Mutating a nanobody against a lipoprotein

The nanobody covers a patch of its target, a lipoprotein, made of strands and the loops around them. The surface is largely polar, with several acidic side chains, an arginine on one strand and a methionine on a nearby loop.

Target sequence: MRAARPLVFALLPLLASCQVFHQQSDSATSIPIRLQGELSVKAGQLLFSPCQEQRQLSISNDGSTSLARDAAELLKDGPDPLFADLQGRPAASPTAGSDGQLSLTQVYRVQREGHDCDDPNFKRLTLRAGGHEPDWSVSVSAKGLLLERSGQESLALPYVEEQLPEGRFNLTSEANGERLELWVAPQRCVDGMSGAVQHLAAELRLNGKVQRGCAYFGGLRSN

Starting nanobody: EVQLLESGGGLVQPGGSLRLSCAASGFTFSEYLMSWVRQAPGKGPEWVSGISWNGSRTKYAASVKGRFTISRDNSKNTLYLQMNSLRAEDTAVYYCARPSSPLSGGGLAPRGQGTLVTVSS

This is the structural model for those sequences.
């Protein structure tokens, strides 16, 4: 009677621990999800608060991305939070003070300016690109390509996309004697004005004139 | 409602100086890159200069580099353009603008009504 009761209770906690650990590890094989949110540093740890959520996730720092270093550089210019657009696998948190962990598979951008948790345009975009010298931006959606330059009327164009080796691609438009090309490559790109880090490099060519910048995929496009 | 109000334009002799100001309201000015754009009579718009949110990074058109200085005071929500060694070709209406930025997901690029700078003997 004495030995059977203590052994049964001891075995039950061990079985419950295995079940809890097994359930926590099952979430580590989940499909990657893409999240936008606020990125902060607490006690040397990156913490991420997804938009319109109450939870705070720890970011695993396994060296597979440059996020920790990029965030540290941006924080030299001022305090947290930063804005980040991330893809990763959710998991149970191994660390105190967080509601879970995000194991990164892609960093789309990290920035200080333009905290856009409520940006309706992001959800409609496939690609956004831009540069400075002069200011230009290109927004791509199902409706076409919109070119914007400071002090000039917006130009809305149809386009053709061509896939190139090594994840590169271009968008071309040729109408009314004008030629626009946007060349995009998967390459870490630091915005020269904001210090924002984006996952794509971009080159705009307008009638042979070349302007450089950075780009990121919008909400309609992960790769 | 975003509002940008330029001031400080006027008539000045070649080689002179002017300082333009732009009062911003209706948005968190300190979070945005800002630019100056000018439009000379009978010409299209020309980008002049840009400045990062905290002022740490600046860029200039080749035509003004070394003569113009962009700055900002985030505590006053004000953008500035110091224009030195003015030339006749600097005659234009000057606008401050919050450019459409790939960082904030787009939208219309607001600009002010402008301030006229005339460089003439």
């Amino acid at each position: 009677m004495r030995a059977a009761r203590p052994l049964v209770f001891a075995l039950l906690p061990l079985l419950a621990s295995c079940q809890v650990f097994h359930q926590q590890s099952d979430s580590a094989t989940s499909i990657p999800i893409r999240l936008q949110g606020e990125l902060s540093v607490k006690a040397g740890q990156l913490l991420f608060s997804p938009c319109q959520e109450q939870r705070q996730l720890s970011i695993s720092n396994d060296g597979s991305t440059s996020l920790a270093r990029d965030a540290a550089e941006l924080l030299k210019d001022g305090p947290d939070p930063l804005f980040a657009d991330l893809q990763g696998r959710p998991a149970a948190s191994p660390t105190a003070g967080s509601d879970g962990q995000l194991s990164l598979t892609q960093v789309y951008r990290v920035q200080r300016e333009g905290h856009d948790c409520d940006d309706p345009n992001f959800k409609r975009l496939t690609l956004r690109a831009g540069g400075h010298e002069p200011d230009w931006s290109v927004s791509v959606s199902a409706k076409g390509l919109l070119l914007e330059r400071s002090g000039q009327e917006s130009l809305a164009l149809p386009y053709v996309e061509e896939q190139l080796p090594e994840g590169r691609f271009n968008l071309t438009s040729e109408a009314n004697g004008e030629r626009l090309e946007l060349w995009v490559a998967p390459q870490r790109c630091v915005d020269g004005m904001s210090g924002a880090v984006q996952h794509l490099a971009a080159e705009l060519r307008l009638n042979g004139k070349v302007q450089r910048g950075c780009a990121y995929f919008g909400g309609l496009r992960s790769n | 409602e975003v509002q940008l109000l330029e001031s400080g334009g006027g008539l000045v002799q070649p080689g002179g100086s002017l300082r333009l100001s732009c009062a911003a309201s209706g948005f968190t000015f300190s979070e945005y890159l800002m630019s100056w754009v000018r439009q000379a009579p009978g010409k299209g718009p020309e980008w002049v200069s840009g400045i990062s949110w905290n002022g740490s990074r600046t860029k200039y058109a080749a035509s003004v580099k070394g003569r113009f200085t962009i700055s900002r005071d985030n505590s006053k929500n004000t953008l500035y353009l110091q224009m030195n060694s003015l030339r006749a070709e600097d005659t234009a209406v000057y606008y401050c603008a919050r450019p459409s930025s790939p960082l904030s997901g787009g939208g219309l690029a607001p600009r002010g009504q402008g301030t006229l700078v005339t460089v003439s003997s």

Residues are numbered sequentially along each chain, not by an antibody scheme. At the start, CDR2 lies against the target's Met193 loop, CDR3 crosses the strands bearing Arg128 and Glu148, and the framework meets the loops around Asp135 and Ser150. Each design is made from the working design, the best so far, and compared with it. All structures and outcomes here are computed predictions, untested by experiment.

The first design combines Thr58→Val in CDR2 with Pro102→Ser and Leu103→Gln in CDR3, and predicted binding is about the same. Position 58 makes no lasting contact either way. Pro102 rests on the target's Arg128, Ala129 and Gly130, and Leu103 on Gln111, Glu113 and Ala196, whereas their replacements only graze the surface. That packing seems dispensable here, but the starting sequence stays as the working design.

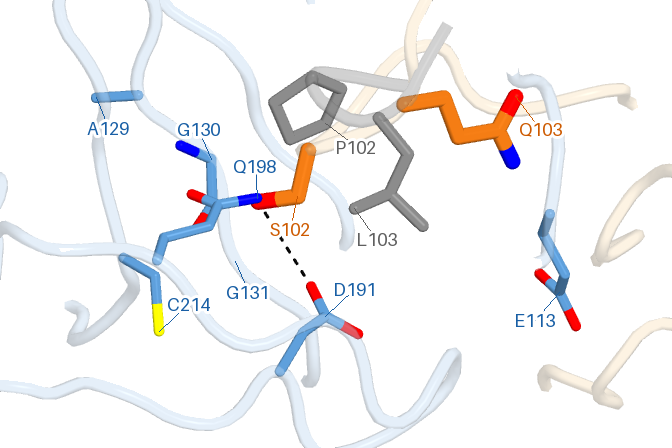
Leu103→Gln and Pro102→Ser near target Glu113, Ala129 and Gly130, with old side chains gray, new ones orange and target residues blue. Each close-up shows one of several predicted models, with close polar atoms joined by dashes; the description keeps to bonds found in a majority of the models.

Leu33→Lys in CDR1, Ser52→Gly in CDR2 and Ser104→Asp in CDR3 are together predicted to weaken binding. Leu33 and Ser52 originally touch the target's Met193, while Ser104 brushes its Asp119. The variant cannot be placed reliably, so poorer cover for the methionine and repulsion between the aspartates are only possibilities.

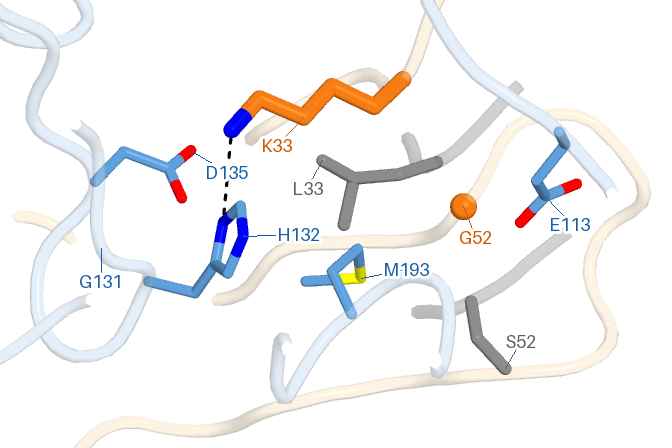
Leu33→Lys and Ser52→Gly, with target His132, Asp135 and Met193.

A design with Ser35→Phe in CDR1 and Ser52→Val and Arg57→Glu in CDR2 is expected to be a much weaker binder. Ser35 hydrogen-bonds to the target's Asp135, which phenylalanine's side chain cannot do. Arg57 joins Ser52 against target Met193 and bonds to the Ser194 backbone, and glutamate reverses its charge. Either change could matter, but no dependable complex emerges to tell us.

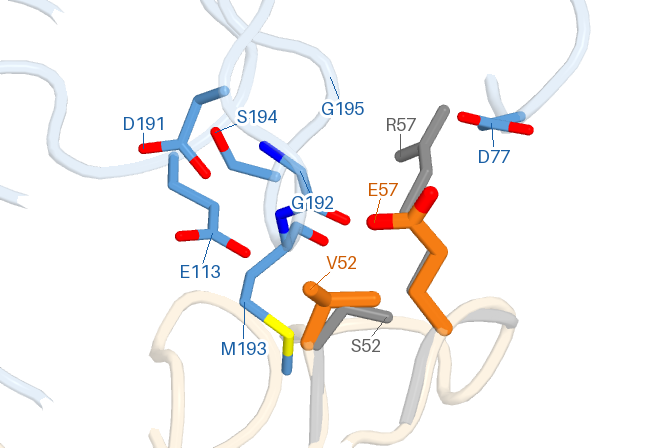
Arg57→Glu and Ser52→Val overlaid on the earlier pose, near target Asp77, Met193 and Ser194.

Pairing Leu33→Tyr with Trp53→Glu in CDR2 is expected to hurt badly. Trp53 lies against the target's Arg112 and Glu113, so glutamate may bring like charges together, while tyrosine may crowd the leucine's place beside target Met193. Both ideas are tentative because the variant's placement is uncertain.

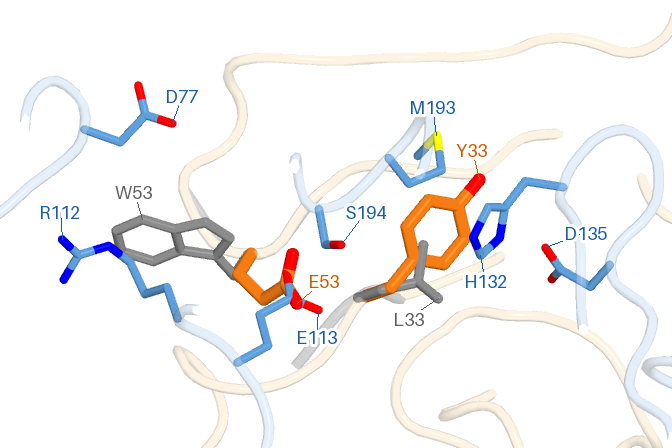
Trp53→Glu and Leu33→Tyr overlaid on the earlier pose, near target Arg112, Glu113 and Met193.

Ser52→Tyr, with Pro102→Gly and Gly105→Gln in CDR3, is predicted to weaken binding greatly. In the working design, the backbones of Pro102 and Gly105 hydrogen-bond to the target's Tyr216 and Arg128, respectively. The new contacts are unresolved, but moving a flexible glycine within the loop could reshape it, and tyrosine may be too large beside target Met193.

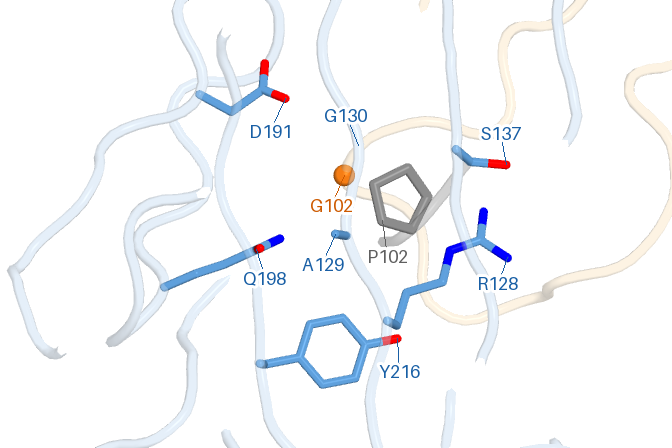
Pro102→Gly, with target Arg128, Gly130 and Tyr216.

Leu33→Arg and Leu103→Asn leave expected binding essentially unchanged. Arg33 keeps the contact with target Met193 and adds His132, while Asn103 trades leucine's packing for a hydrogen bond to target Asp116. The nanobody shifts, losing the Trp47 bond and Pro99 packing at target Asp135, and the Ser101 bond to Arg128. Gains and losses may cancel, and neither mutation is kept.

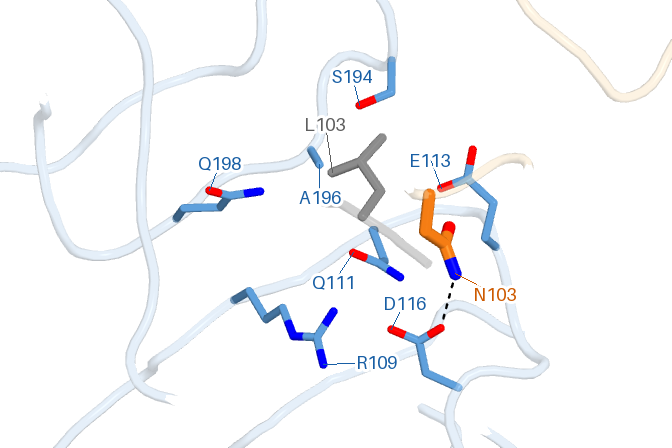
Leu103→Asn, with target Gln111, Glu113 and Asp116.

Ser52→Asn, Trp53→Thr and, at the base of CDR3, Ala97→Leu are predicted to strengthen binding. Leu97 reaches the target's Ser150, which alanine does not. Thr53 retains the contact with target Glu113 but gives up Arg112, and Asn52 only skims Met193 and its surroundings. Nearby, the nanobody's Asn54 gains a hydrogen bond to the backbone of target Asp77. Leucine's longer reach may contribute, though no mutation is tested alone. All three enter the working design.

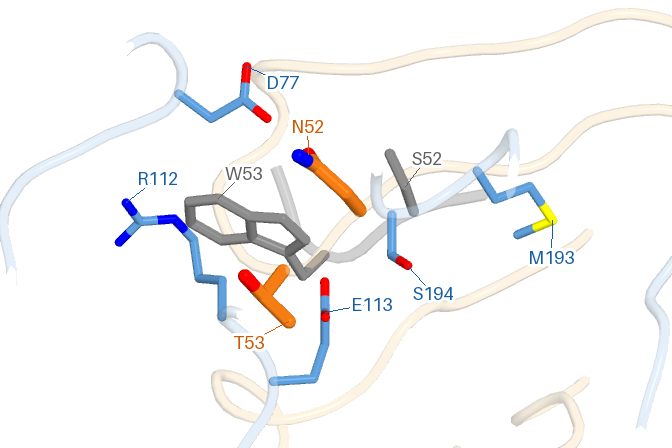
Trp53→Thr and Ser52→Asn, with target Asp77, Glu113 and Met193.

Adding Gly50→Ile in CDR2 and Leu108→Glu in CDR3 is expected to give a stronger binder. Where glycine hardly reaches the target's Met193, isoleucine fits against both it and His132, plausibly filling a gap. Position 108 exchanges packing on target Asp135, Arg149 and Ser150 for hydrogen bonds, from its backbone to Glu148 and from its side chain to the Gly151 backbone. As the pose shifts, Asn52 bonds to the target's Met193 backbone and Ser100 to its Ser137, while Leu33 loosens and the Asn54 bond disappears. Both mutations are carried forward.

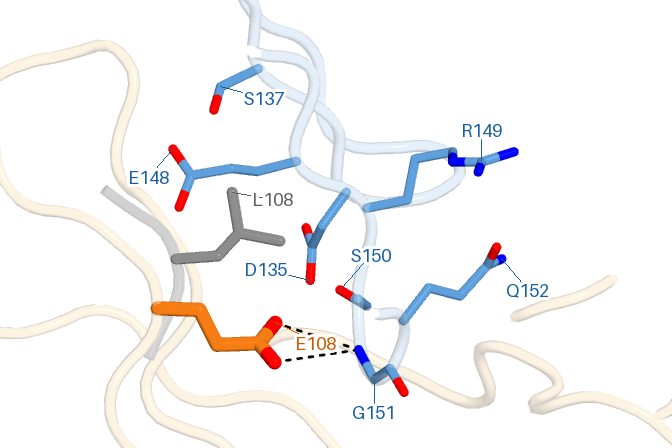
Leu108→Glu, with target Glu148, Ser150 and Gly151.

Arg57→Tyr with Gly107→His in CDR3 is expected to hurt severely. Arg57 now forms a salt bridge with the target's Asp77, in a helix, as well as holding the Met193 loop, whereas Gly107 just brushes target Glu148. Neutral tyrosine cannot replace that charge pair, a possible cause, although the variant has no trustworthy pose.

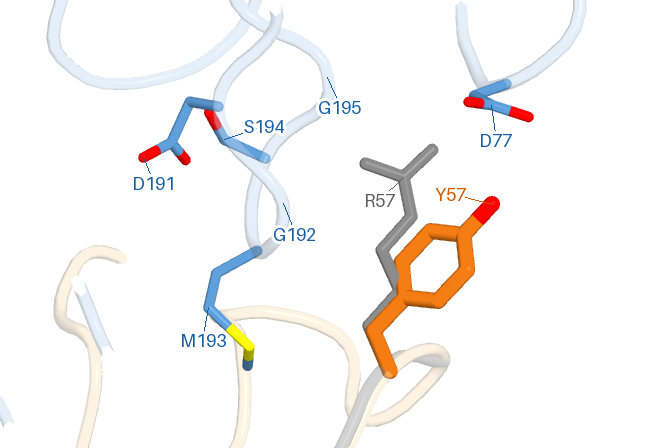
Arg57→Tyr overlaid on the earlier pose, near target Asp77, Met193 and Ser194.

Lys59→Asp in CDR2 and Gly107→Arg are predicted to weaken binding. Lys59 lies along the target's Gly192 and Met193 and forms a salt bridge with Glu133, where aspartate instead sets acid beside acid. Arg107 gains packing on target Glu148, but the nanobody's Ser100, Ser101 and Gly106 lose their bonds to target Arg128. Both the repulsion and the disturbed loop may contribute.

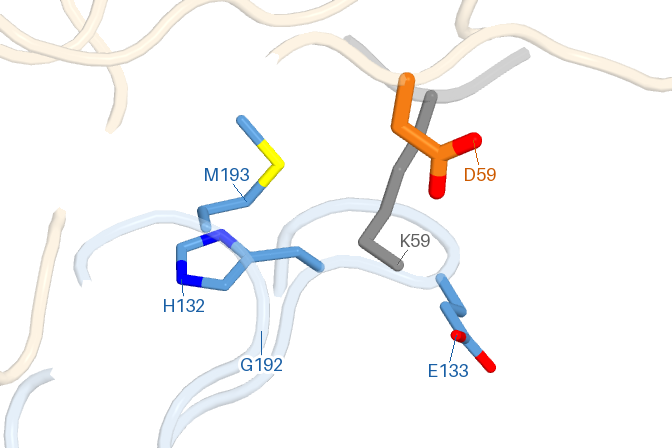
Lys59→Asp, with target Glu133, Gly192 and Met193.

With Ser100→Val, Ser104→Ile and Gly107→Phe, all in CDR3, the nanobody is expected to be a far weaker binder. Ser100 hydrogen-bonds to the target's Arg128, Ser137 and Glu148; valine packs broadly there but has no hydroxyl. Ile104 touches target Gly114 in place of a backbone bond to Arg128, and Phe107 finds no steady partner. Neighboring backbone bonds go too, suggesting that nonpolar bulk is a poor substitute for this polar network.

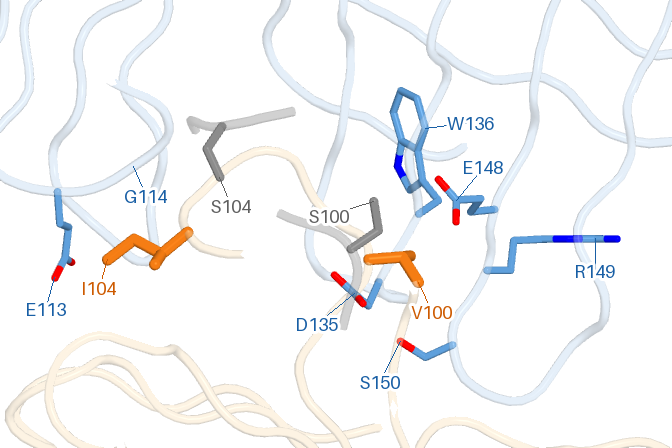
Ser100→Val and Ser104→Ile, with target Gly114, Asp135 and Glu148.

Predicted binding weakens sharply with Lys59→Tyr, Gly105→Ser and Glu108→Gly. Tyr59 preserves lysine's packing but not its salt bridge to target Glu133, and Gly108 lets go of target Glu148 and Gly151. The nanobody's Ser35 and Ser100 also lose hydrogen bonds. Ser105 makes new ones to the target's Asp119 and Asn121, apparently too little to compensate.

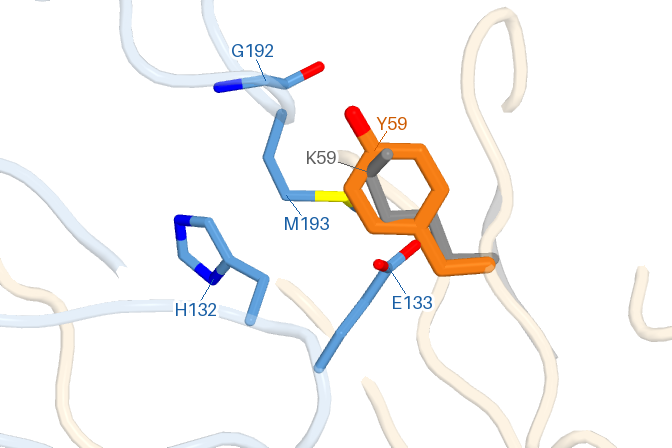
Lys59→Tyr, with target His132, Glu133 and Met193.

Leu33→Pro and, in CDR3, Gly106→Ala are expected to hurt greatly. Leu33 has only glancing contacts by now, and proline has none that persist. Gly106 bonds through its backbone to the target's Arg128, while alanine sits against Asp135 and Trp136 instead, and Ser100 loses its bonds to target Arg128 and Ser137. The loop may need glycine's freedom, though proline could also distort CDR1.

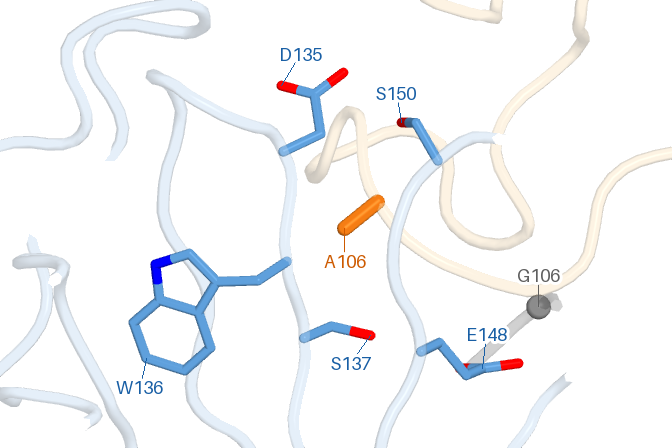
Gly106→Ala near target Asp135 and Trp136, with the old binder overlaid on the new pose.

Ile50→Gly, Lys59→Tyr and Ser104→Arg make what is expected to be a much weaker binder. They remove the side chain covering target His132 and Met193 and the charge paired with Glu133, and put a positive residue where serine's backbone meets target Arg128. Without a reliable pose, these effects cannot be confirmed or separated.

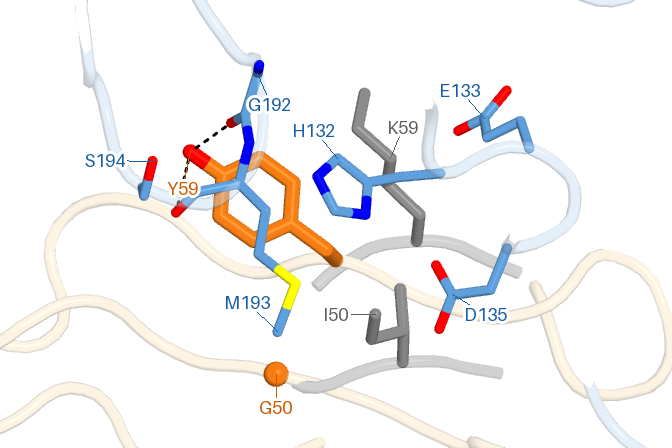
Lys59→Tyr and Ile50→Gly, with target His132, Glu133 and Met193.

The CDR3 mutations Leu97→Ala, Ser100→Thr and Ser101→Gly are predicted to weaken binding by a wide margin. The nanobody adopts a different pose in which none of these positions holds the target, giving up packing on its Ser150 and bonds to its Arg128, Ser137 and Glu148. Threonine retains a hydroxyl, so that group alone seems insufficient in this combination.

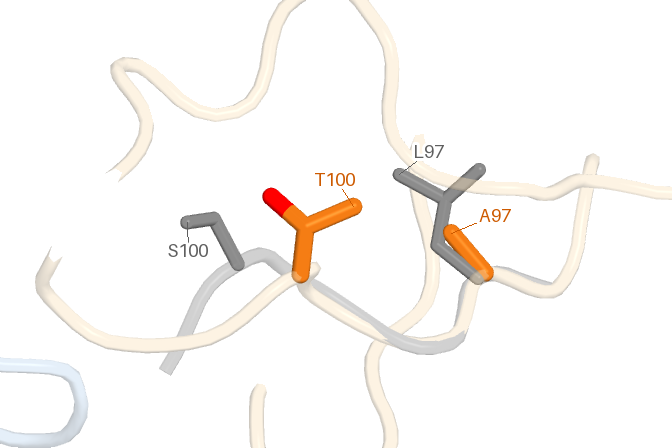
Ser100→Thr and Leu97→Ala, with the old binder overlaid on the new pose.

Arg57→Ser and Ser104→Thr are expected to hurt. The short Ser57 only grazes the target's Met193, losing arginine's links to Asp77 and Ser194, and Thr104 lacks the backbone bond to target Arg128. The nanobody also sits differently, consistent with arginine's length and charge helping to anchor it.

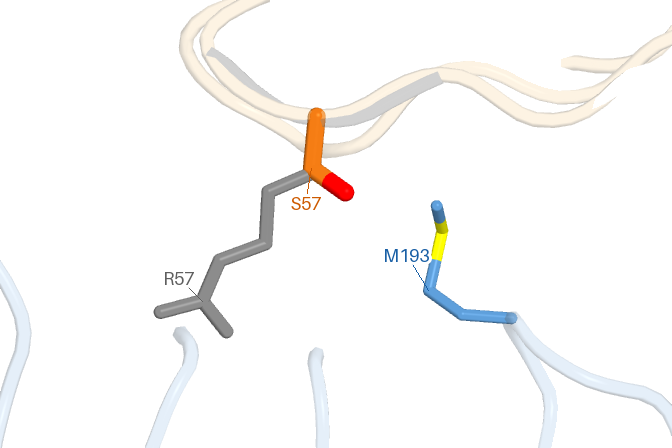
Arg57→Ser near target Met193, with the old binder overlaid on the new pose.

The best design overall carries Gly50→Ile, Ser52→Asn, Trp53→Thr, Ala97→Leu and Leu108→Glu. It is expected to be a much stronger binder than the starting nanobody, with moderate confidence in its modelled interface.

Final nanobody: EVQLLESGGGLVQPGGSLRLSCAASGFTFSEYLMSWVRQAPGKGPEWVSIINTNGSRTKYAASVKGRFTISRDNSKNTLYLQMNSLRAEDTAVYYCLRPSSPLSGGGEAPRGQGTLVTVSS

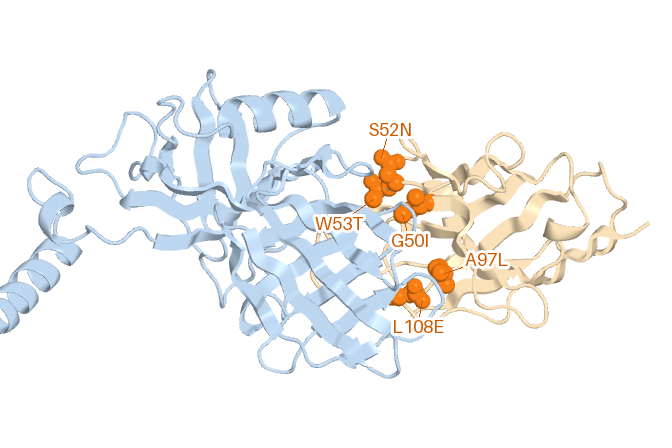
The final complex, with the target pale blue, the nanobody pale orange and side chains that differ from the start as orange spheres.

The predictions favor a binder that surrounds the target's Met193, with nonpolar Ile50 against it and Asn52 bonding to its backbone, while Thr53 bonds to nearby target Glu113. They favor long, positive side chains at binder positions 57 and 59, paired with target Asp77 and Glu133, and a small hydrogen-bonding residue at 35 facing target Asp135.

In CDR3, they favor small residues, Ser100, Ser101, Ser104 and Gly106, that hydrogen-bond to target Arg128, mostly through the backbone. Leu97 and Glu108 hold the target's Glu148 to Gly151 stretch, supported by framework Val37 and Pro45. Designs that remove the CDR2 positive charges, put acids beside the target's acids or add bulk around its Arg128 tend toward weaker predicted binding. Because every design changes several positions, these preferences are inferences from combinations of mutations.